Electron transfer flavoprotein subunit beta from Bacteria division WOR-3 poses a mixed chemical problem: the site has exposed leucine and methionine side chains set among lysines and glutamates. A binder has to cover the nonpolar surface without burying charges that have no partner.

The target sequence is: MKIAVCLKQVPSTETKVRINTQDGRVDLSEVEWVINPYDEYAIETALRLREAHPGTTVTAVTYGPERARTALKTALAMGCDEAAHVCDEAAADAGWLDRGRVLAAALTGQGPFELVLCGKQAVDDDLAAVPQALARFLDWPHVAVVPAVELDAEAGQVTCRREVEGATEIVKVPLPCLVTIQKGAYEPRYPTLKGMMAAKRKEIPVLAPGDADRAPTPEVIAETLPPGRKPGRRLEGEPAEAAGELVRLLTEDAKVL

The starting design is a 63-residue minibinder: MKAKDVIANGRFKAELTEDGKKIILTDINGDTMTLDLKSKVEPNKEVYLDDDLADLIKIRLRE

Predicted starting complex, target first:
Amino acid sequence: MKIAVCLKQVPSTETKVRINTQDGRVDLSEVEWVINPYDEYAIETALRLREAHPGTTVTAVTYGPERARTALKTALAMGCDEAAHVCDEAAADAGWLDRGRVLAAALTGQGPFELVLCGKQAVDDDLAAVPQALARFLDWPHVAVVPAVELDAEAGQVTCRREVEGATEIVKVPLPCLVTIQKGAYEPRYPTLKGMMAAKRKEIPVLAPGDADRAPTPEVIAETLPPGRKPGRRLEGEPAEAAGELVRLLTEDAKVL
Amino acid sequence: MKAKDVIANGRFKAELTEDGKKIILTDINGDTMTLDLKSKVEPNKEVYLDDDLADLIKIRLRE
Repeated sequence: MKIAVCLKQVPSTETKVRINTQDGRVDLSEVEWVINPYDEYAIETALRLREAHPGTTVTAVTYGPERARTALKTALAMGCDEAAHVCDEAAADAGWLDRGRVLAAALTGQGPFELVLCGKQAVDDDLAAVPQALARFLDWPHVAVVPAVELDAEAGQVTCRREVEGATEIVKVPLPCLVTIQKGAYEPRYPTLKGMMAAKRKEIPVLAPGDADRAPTPEVIAETLPPGRKPGRRLEGEPAEAAGELVRLLTEDAKVL
Repeated sequence: MKAKDVIANGRFKAELTEDGKKIILTDINGDTMTLDLKSKVEPNKEVYLDDDLADLIKIRLRE
């Protein structure tokens, strides 16, 4: 079985945002870049599923600029088998819909995957929009905000358990499917020296986003907003605060409709 | 002068070799690795590794 984990490199939540006094833009030179913490829980979930199901492989995938390669190396050092990088400097400015489209095309080209795991949201975006868009572009069932996943490879399904208002909800979903992981039963494992040496020897294929862009269905865009009615909004900077503001604005526009 | 902590989260124990040219790392499992330095180690400065692993580990000498 092939499992993919989508991860995003984000600024550390303890990074102080500074403005360059000469041009008024956000100064990124002292930013610490990390794997989105929610995505670390998705990685750990995938690794535990592999341990429980012999013959399973875990592939870490990201859409990001060249610097995001280090996040993939960290995932390999945690124990992922493979990685793939859709490398694009424009990814830092990409919205959640475009990210979902690019990731879906990449997963289709690198597949077939039977299970895709994501963190429930990025720390720079509290709306969890990327996994939802990804599932729609893949045309796969999606189970959100799950602390634990059980895989029944023989039955071709997953069982997800989540807590809702004093009860446990059990959801069974056929493969292929996408599941978003919240902070769950297990803390993410740390990279080991042995894992880091293994990661050093592994190749990370670099994919062009142009090929990824050729897979998306156009119907998703037509269902969201009328074209041309919203003049471009300028968002300053692209660190965590700017990404969060973009998602918030899109949500408010949808309410007005 | 000895480097003890790794900036990335304090999970590695770090020791400078007697010749000052290498760092010995020990992980939580007790496994060890010896890495080359690019330059002499200086107090309160980042340690620069001569190894592809420099992308994954930052080391700073103890204050």

All structures and binding outcomes here are computed, and none is measured. In the starting model, binder Phe12, Leu25, Asp27 and Met33 gather around target Leu193, while binder Phe12, Leu53, Leu56 and Ile57 cover target Met196.

The variant L25Y/D27K ranks lower than the start. Binder Leu25 and Asp27 both lie against target Leu193, and the aspartate hydrogen-bonds to its backbone. A lysine side chain cannot accept that bond and tyrosine may crowd the spot, but the variant has no reliable pose to confirm either idea.

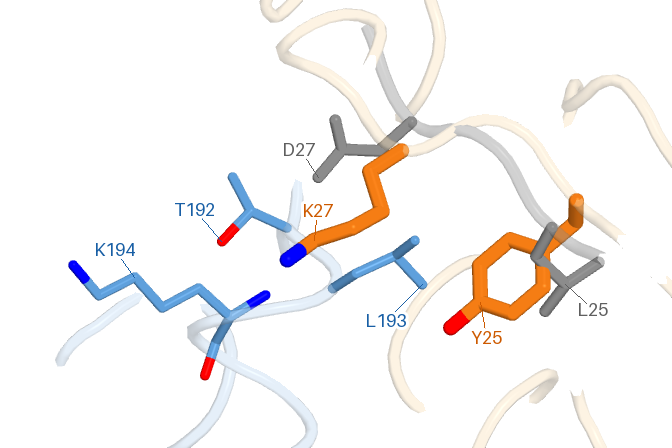
D27K and L25Y are laid onto the earlier pose, with old side chains gray, new ones orange, and target Thr192, Leu193 and Lys194 blue. Only one of the repeated predictions is pictured each time, with dashes for its possible hydrogen bonds; the description keeps to bonds found in a majority of the models.

D27N/L53K/L56E, also made from the start, is predicted to weaken binding. Binder Asp27 loses its charge, and two helix leucines that cover target Met196 become charged. The model cannot place the binder with confidence, plausibly because charged groups make poor cover for a methionine.

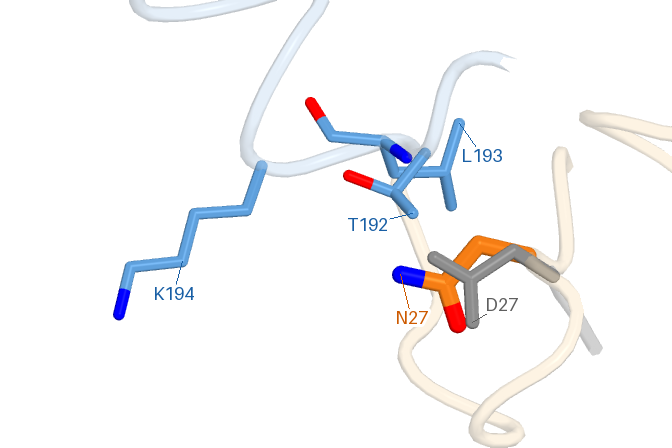
D27N is overlaid on the earlier pose beside target Thr192, Leu193 and Lys194.

With D31I/T32W, predicted binding is reduced. Both original strand residues only graze target Leu193, and their more hydrophobic replacements yield no dependable pose. Such faint contacts do not explain the loss.

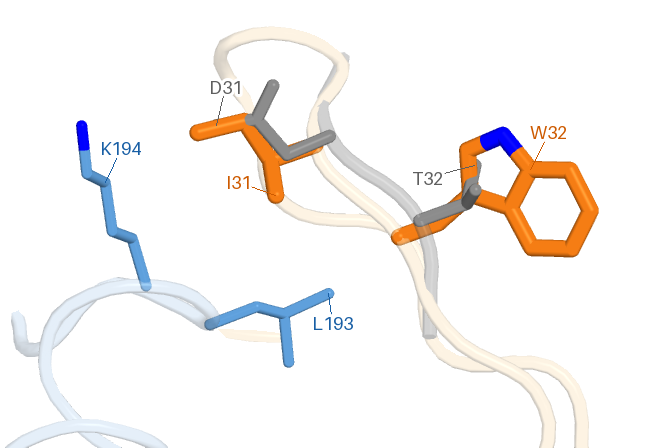
T32W and D31I are superimposed on the earlier pose near target Leu193 and Lys194.

L25M/T32E/L56T is predicted to be harmful, and its placement is uncertain. Binder Leu56 originally rests on target Lys73 and Met196, which the shorter threonine may struggle to reach. The two swaps beside target Leu193 could equally be responsible.

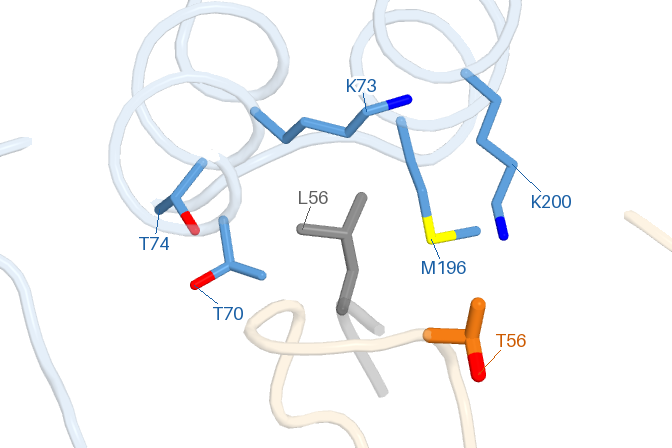
L56T is shown with target Thr70, Lys73, Thr74, Met196 and Lys200.

L25P/D27H/M33Q/D52N ranks lower, so the start remains the running best. Three of the replaced residues touch target Leu193, and binder Asp52 leans on target Lys200. No trustworthy pose emerges; proline may disrupt the strand, and glutamine is a polar substitute for a methionine that also meets target Met197.

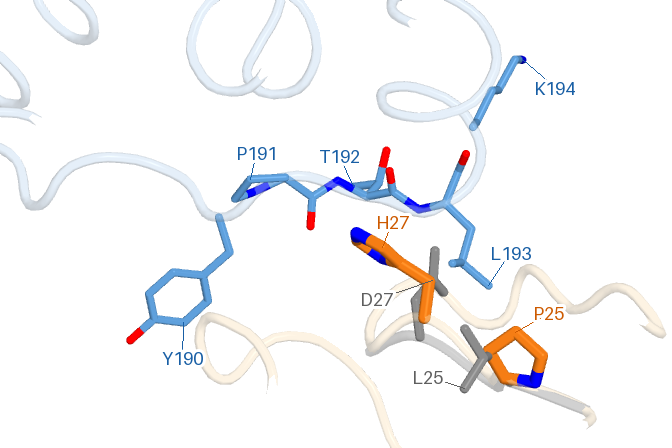
D27H and L25P are laid onto the earlier pose along target Tyr190 to Lys194.

R11G/F12L is predicted to be beneficial and becomes the running best. Glycine gives up the hydrogen bond and packing between binder Arg11 and target Tyr190, while binder Leu12 keeps the phenylalanine's contacts with target Leu193 and Met196. The binder shifts, and its Leu53 comes off target Met196. The contacts alone do not explain the gain, though a less bulky, more flexible loop may seat more easily.

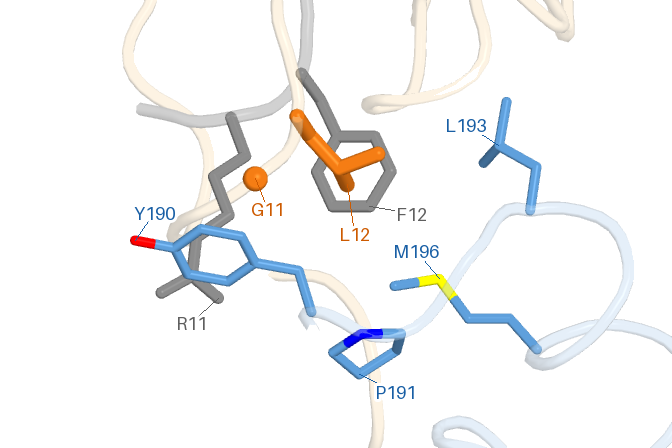
F12L and R11G appear with target Tyr190, Pro191, Leu193 and Met196.

L12H/D52W/L56E ranks far lower than this new running best. It removes the salt bridge from binder Asp52 to target Lys73 and puts polar side chains in place of two leucines touching target Met196. Either could account for the loss of a well-defined pose.

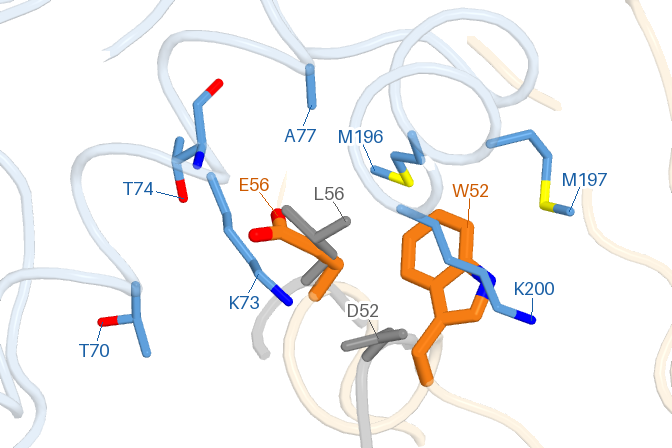
L56E and D52W are overlaid on the earlier pose near target Lys73, Met196 and Lys200.

Predicted binding is greatly reduced by G11D/L12Q/D31E/D50M. Methionine cannot keep the salt bridge from binder Asp50 to target Lys200, and glutamine probably covers target Leu193 and Met196 less well than leucine. The new contacts are too uncertain to read.

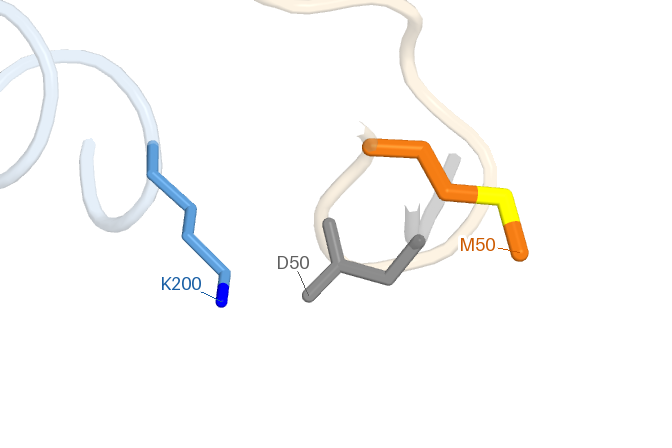
D50M is placed on the earlier pose beside target Lys200.

G11D/T32S/D50I/L56E is predicted to be strongly deleterious, with no convincing pose. Binder Asp50 is again lost as a partner for target Lys200, and a carboxylate replaces the leucine against target Met196. L56E recurs in lower-ranking variants, but always with other swaps, so its own cost is unknown.

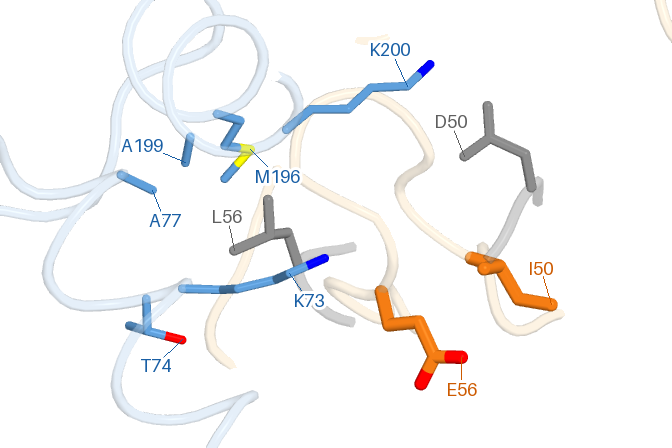
L56E and D50I are superimposed on the earlier pose near target Lys73, Met196 and Lys200.

G10Q/Y48P is predicted to strengthen binding, and both swaps are carried forward. Where binder Gly10 only brushes target Tyr190, glutamine reaches target Pro191 and Met196 and hydrogen-bonds to target Thr74. Binder position 48 has no persistent target contact before or after. The glutamine is the more visible explanation, although proline might help by stiffening its loop.

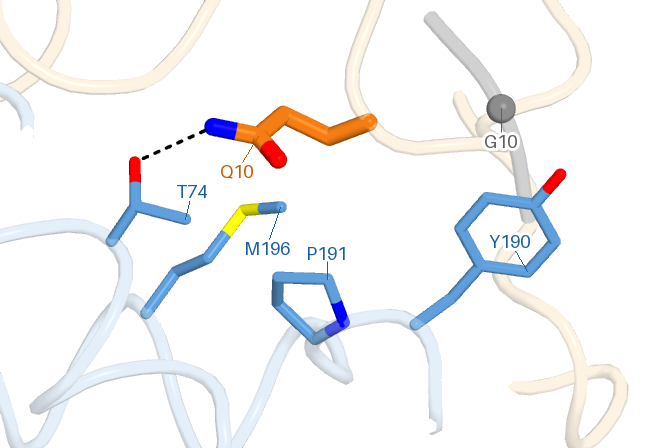
G10Q is shown with target Thr74, Tyr190, Pro191 and Met196.

V6L/E46I/D52E/I59V ranks far lower and cannot be placed reliably. Of the four original binder residues, only Asp52 steadily engages the target, through packing and a salt bridge with Lys200. The longer glutamate may spoil that geometry, or the other swaps may disturb the binder's fold; the contacts do not settle it.

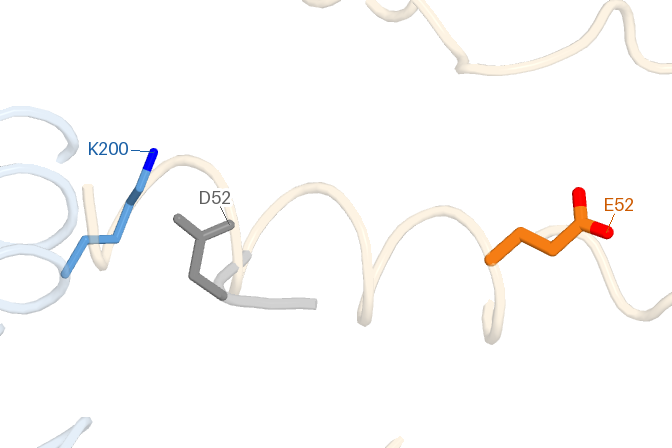
D52E is laid onto the earlier pose next to target Lys200.

With I28R/N44G/K58T, predicted binding is improved, giving a new running best. Binder Ile28 has no lasting contact, whereas arginine lies against target Tyr190 and hydrogen-bonds to it. A flat, hydrogen-donating guanidinium suits a tyrosine, so this is a reasonable source of the gain. The other two swaps make no steady contact at this stage but may contribute indirectly.

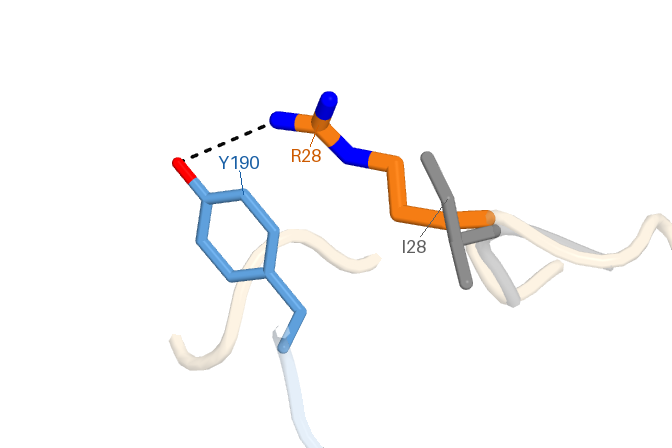
I28R appears beside target Tyr190.

M33Q/R60M is predicted to be very harmful, leaving the pose unresolved. Binder Arg60 sits near the like charge of target Arg18, so removing it might be expected to help. Any such relief seems outweighed, perhaps because glutamine cannot replace binder Met33 against target Leu193 and Met197, though the pair does not separate the two effects.

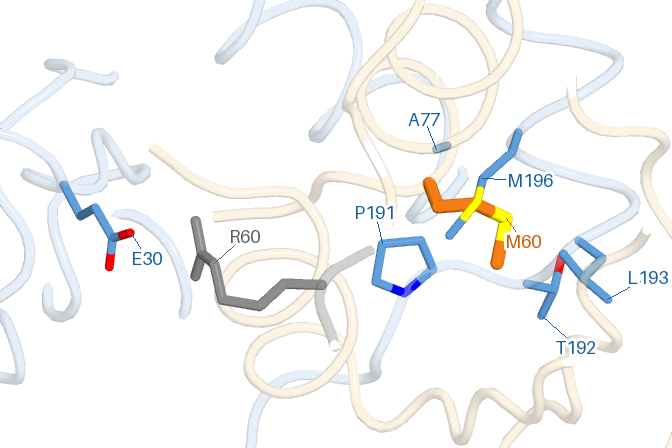
R60M is overlaid on the earlier pose, with target residues including Glu30, Ala77, Leu193 and Met196.

A3K/E46K/L53I/L56M ranks higher, and all four swaps are kept. Binder Glu46 has no stable contact, but lysine there hydrogen-bonds to the backbone of target Ser29 and Val31, rests on target Glu30 and bonds to it through its own backbone. The charge reversal plausibly suits this acidic stretch. In the binder helix, Ile53 restores contact with target Met196, and Met56 adds target Lys200 to its existing partners, Lys73 and Met196. Binder Lys3 stays out of the interface.

Elsewhere, binder Asn9, Leu25 and Lys45 gain contacts with target Glu32, Leu193 and Glu30, respectively. Binder Gln10 lets go of target Thr74 and Met196, and binder Asp27 of target Thr192. With so much rearranged, no single swap can claim the gain.

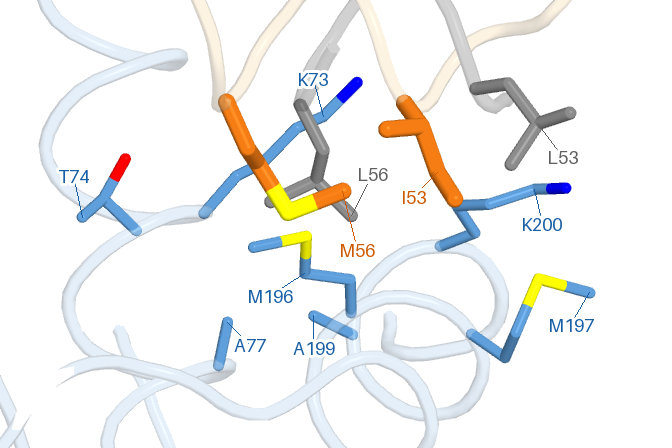
L56M and L53I are shown among target Lys73, Met196, Met197 and Lys200.

Q10F/D31G/K45Q/D55E is predicted to weaken binding. Binder Phe10 spreads over target Thr74, Tyr190, Pro191 and Met196, where glutamine meets only Pro191, and binder Gly31 remains marginal. Binder Glu55 adds a salt bridge to target Arg69 but loses packing against target Thr70 and Lys73. Binder Gln45 gives up the lysine's salt bridge to target Asp27 and its contact with target Glu30, and hydrogen bonds from binder Asn9, Lys46 and Arg60 to the acidic stretch disappear. Those losses may outweigh the added aromatic packing.

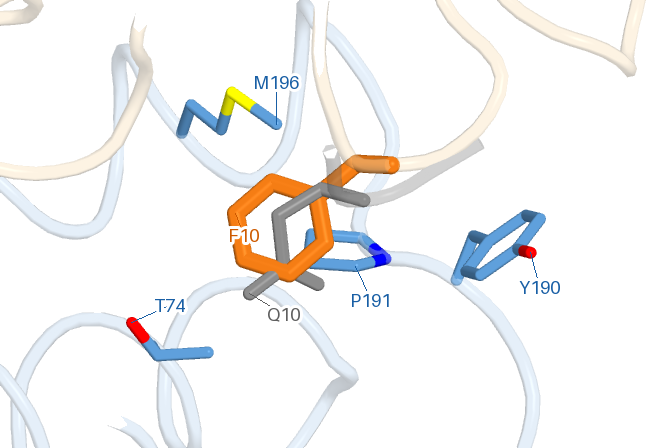
Q10F appears with target Thr74, Tyr190, Pro191 and Met196.

Q10N/G11S/R28E/K46R ranks far lower than the running best. Binder Asn10 loses target Pro191 and binder Glu28 loses target Tyr190, although binder Ser11 now touches that ring. Binder Arg46 keeps the bond to target Val31 and meets Glu32, but drops Ser29 and Glu30. New contacts from binder Met56 and Arg60 apparently fail to make up for this, or for lost links from binder Asn9, Lys45 and Arg60 to target Glu32 and Glu30.

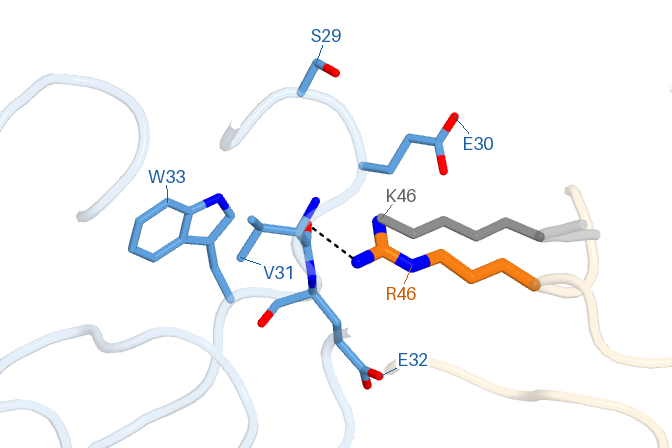
K46R is shown along target Ser29 to Trp33.

The best design overall is therefore the one produced by A3K/E46K/L53I/L56M, which also carries R11G/F12L, G10Q/Y48P and I28R/N44G/K58T. It ranks far higher than the start, and its interface is predicted with confidence.

Its sequence is: MKKKDVIANQGLKAELTEDGKKIILTDRNGDTMTLDLKSKVEPGKKVPLDDDIADMITIRLRE

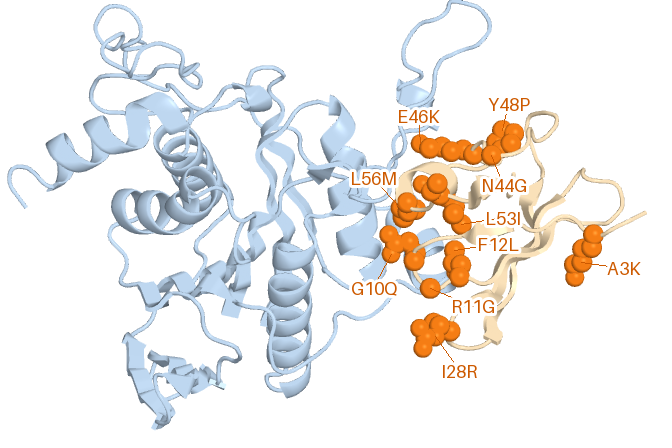
The whole final complex shows the target in pale blue and the binder in pale orange, with side chains that differ from the start as orange spheres.

The predictions favor aliphatic cover for target Leu193, Met196 and Met197, supplied by binder Leu12, Leu25, Met33, Ile53, Met56 and Ile57, with binder Asp27 hydrogen-bonding to the Leu193 backbone. At the edge of that patch, they favor long polar side chains, binder Gln10 and Arg28, against target Pro191 and Tyr190.

Farther out, they favor complementary charge. Binder Lys45, Lys46 and Arg60 face the target's acidic stretch from Asp27 to Glu32, while binder Asp51, Asp55 and Glu63 pair with target Lys200, Lys73 and Arg18. They disfavor variants that put polar residues at binder positions 12, 33, 53 or 56, replace binder Asp27, or trade the network around target Glu30 for packing elsewhere. Since every variant combines swaps, each of these preferences remains an inference.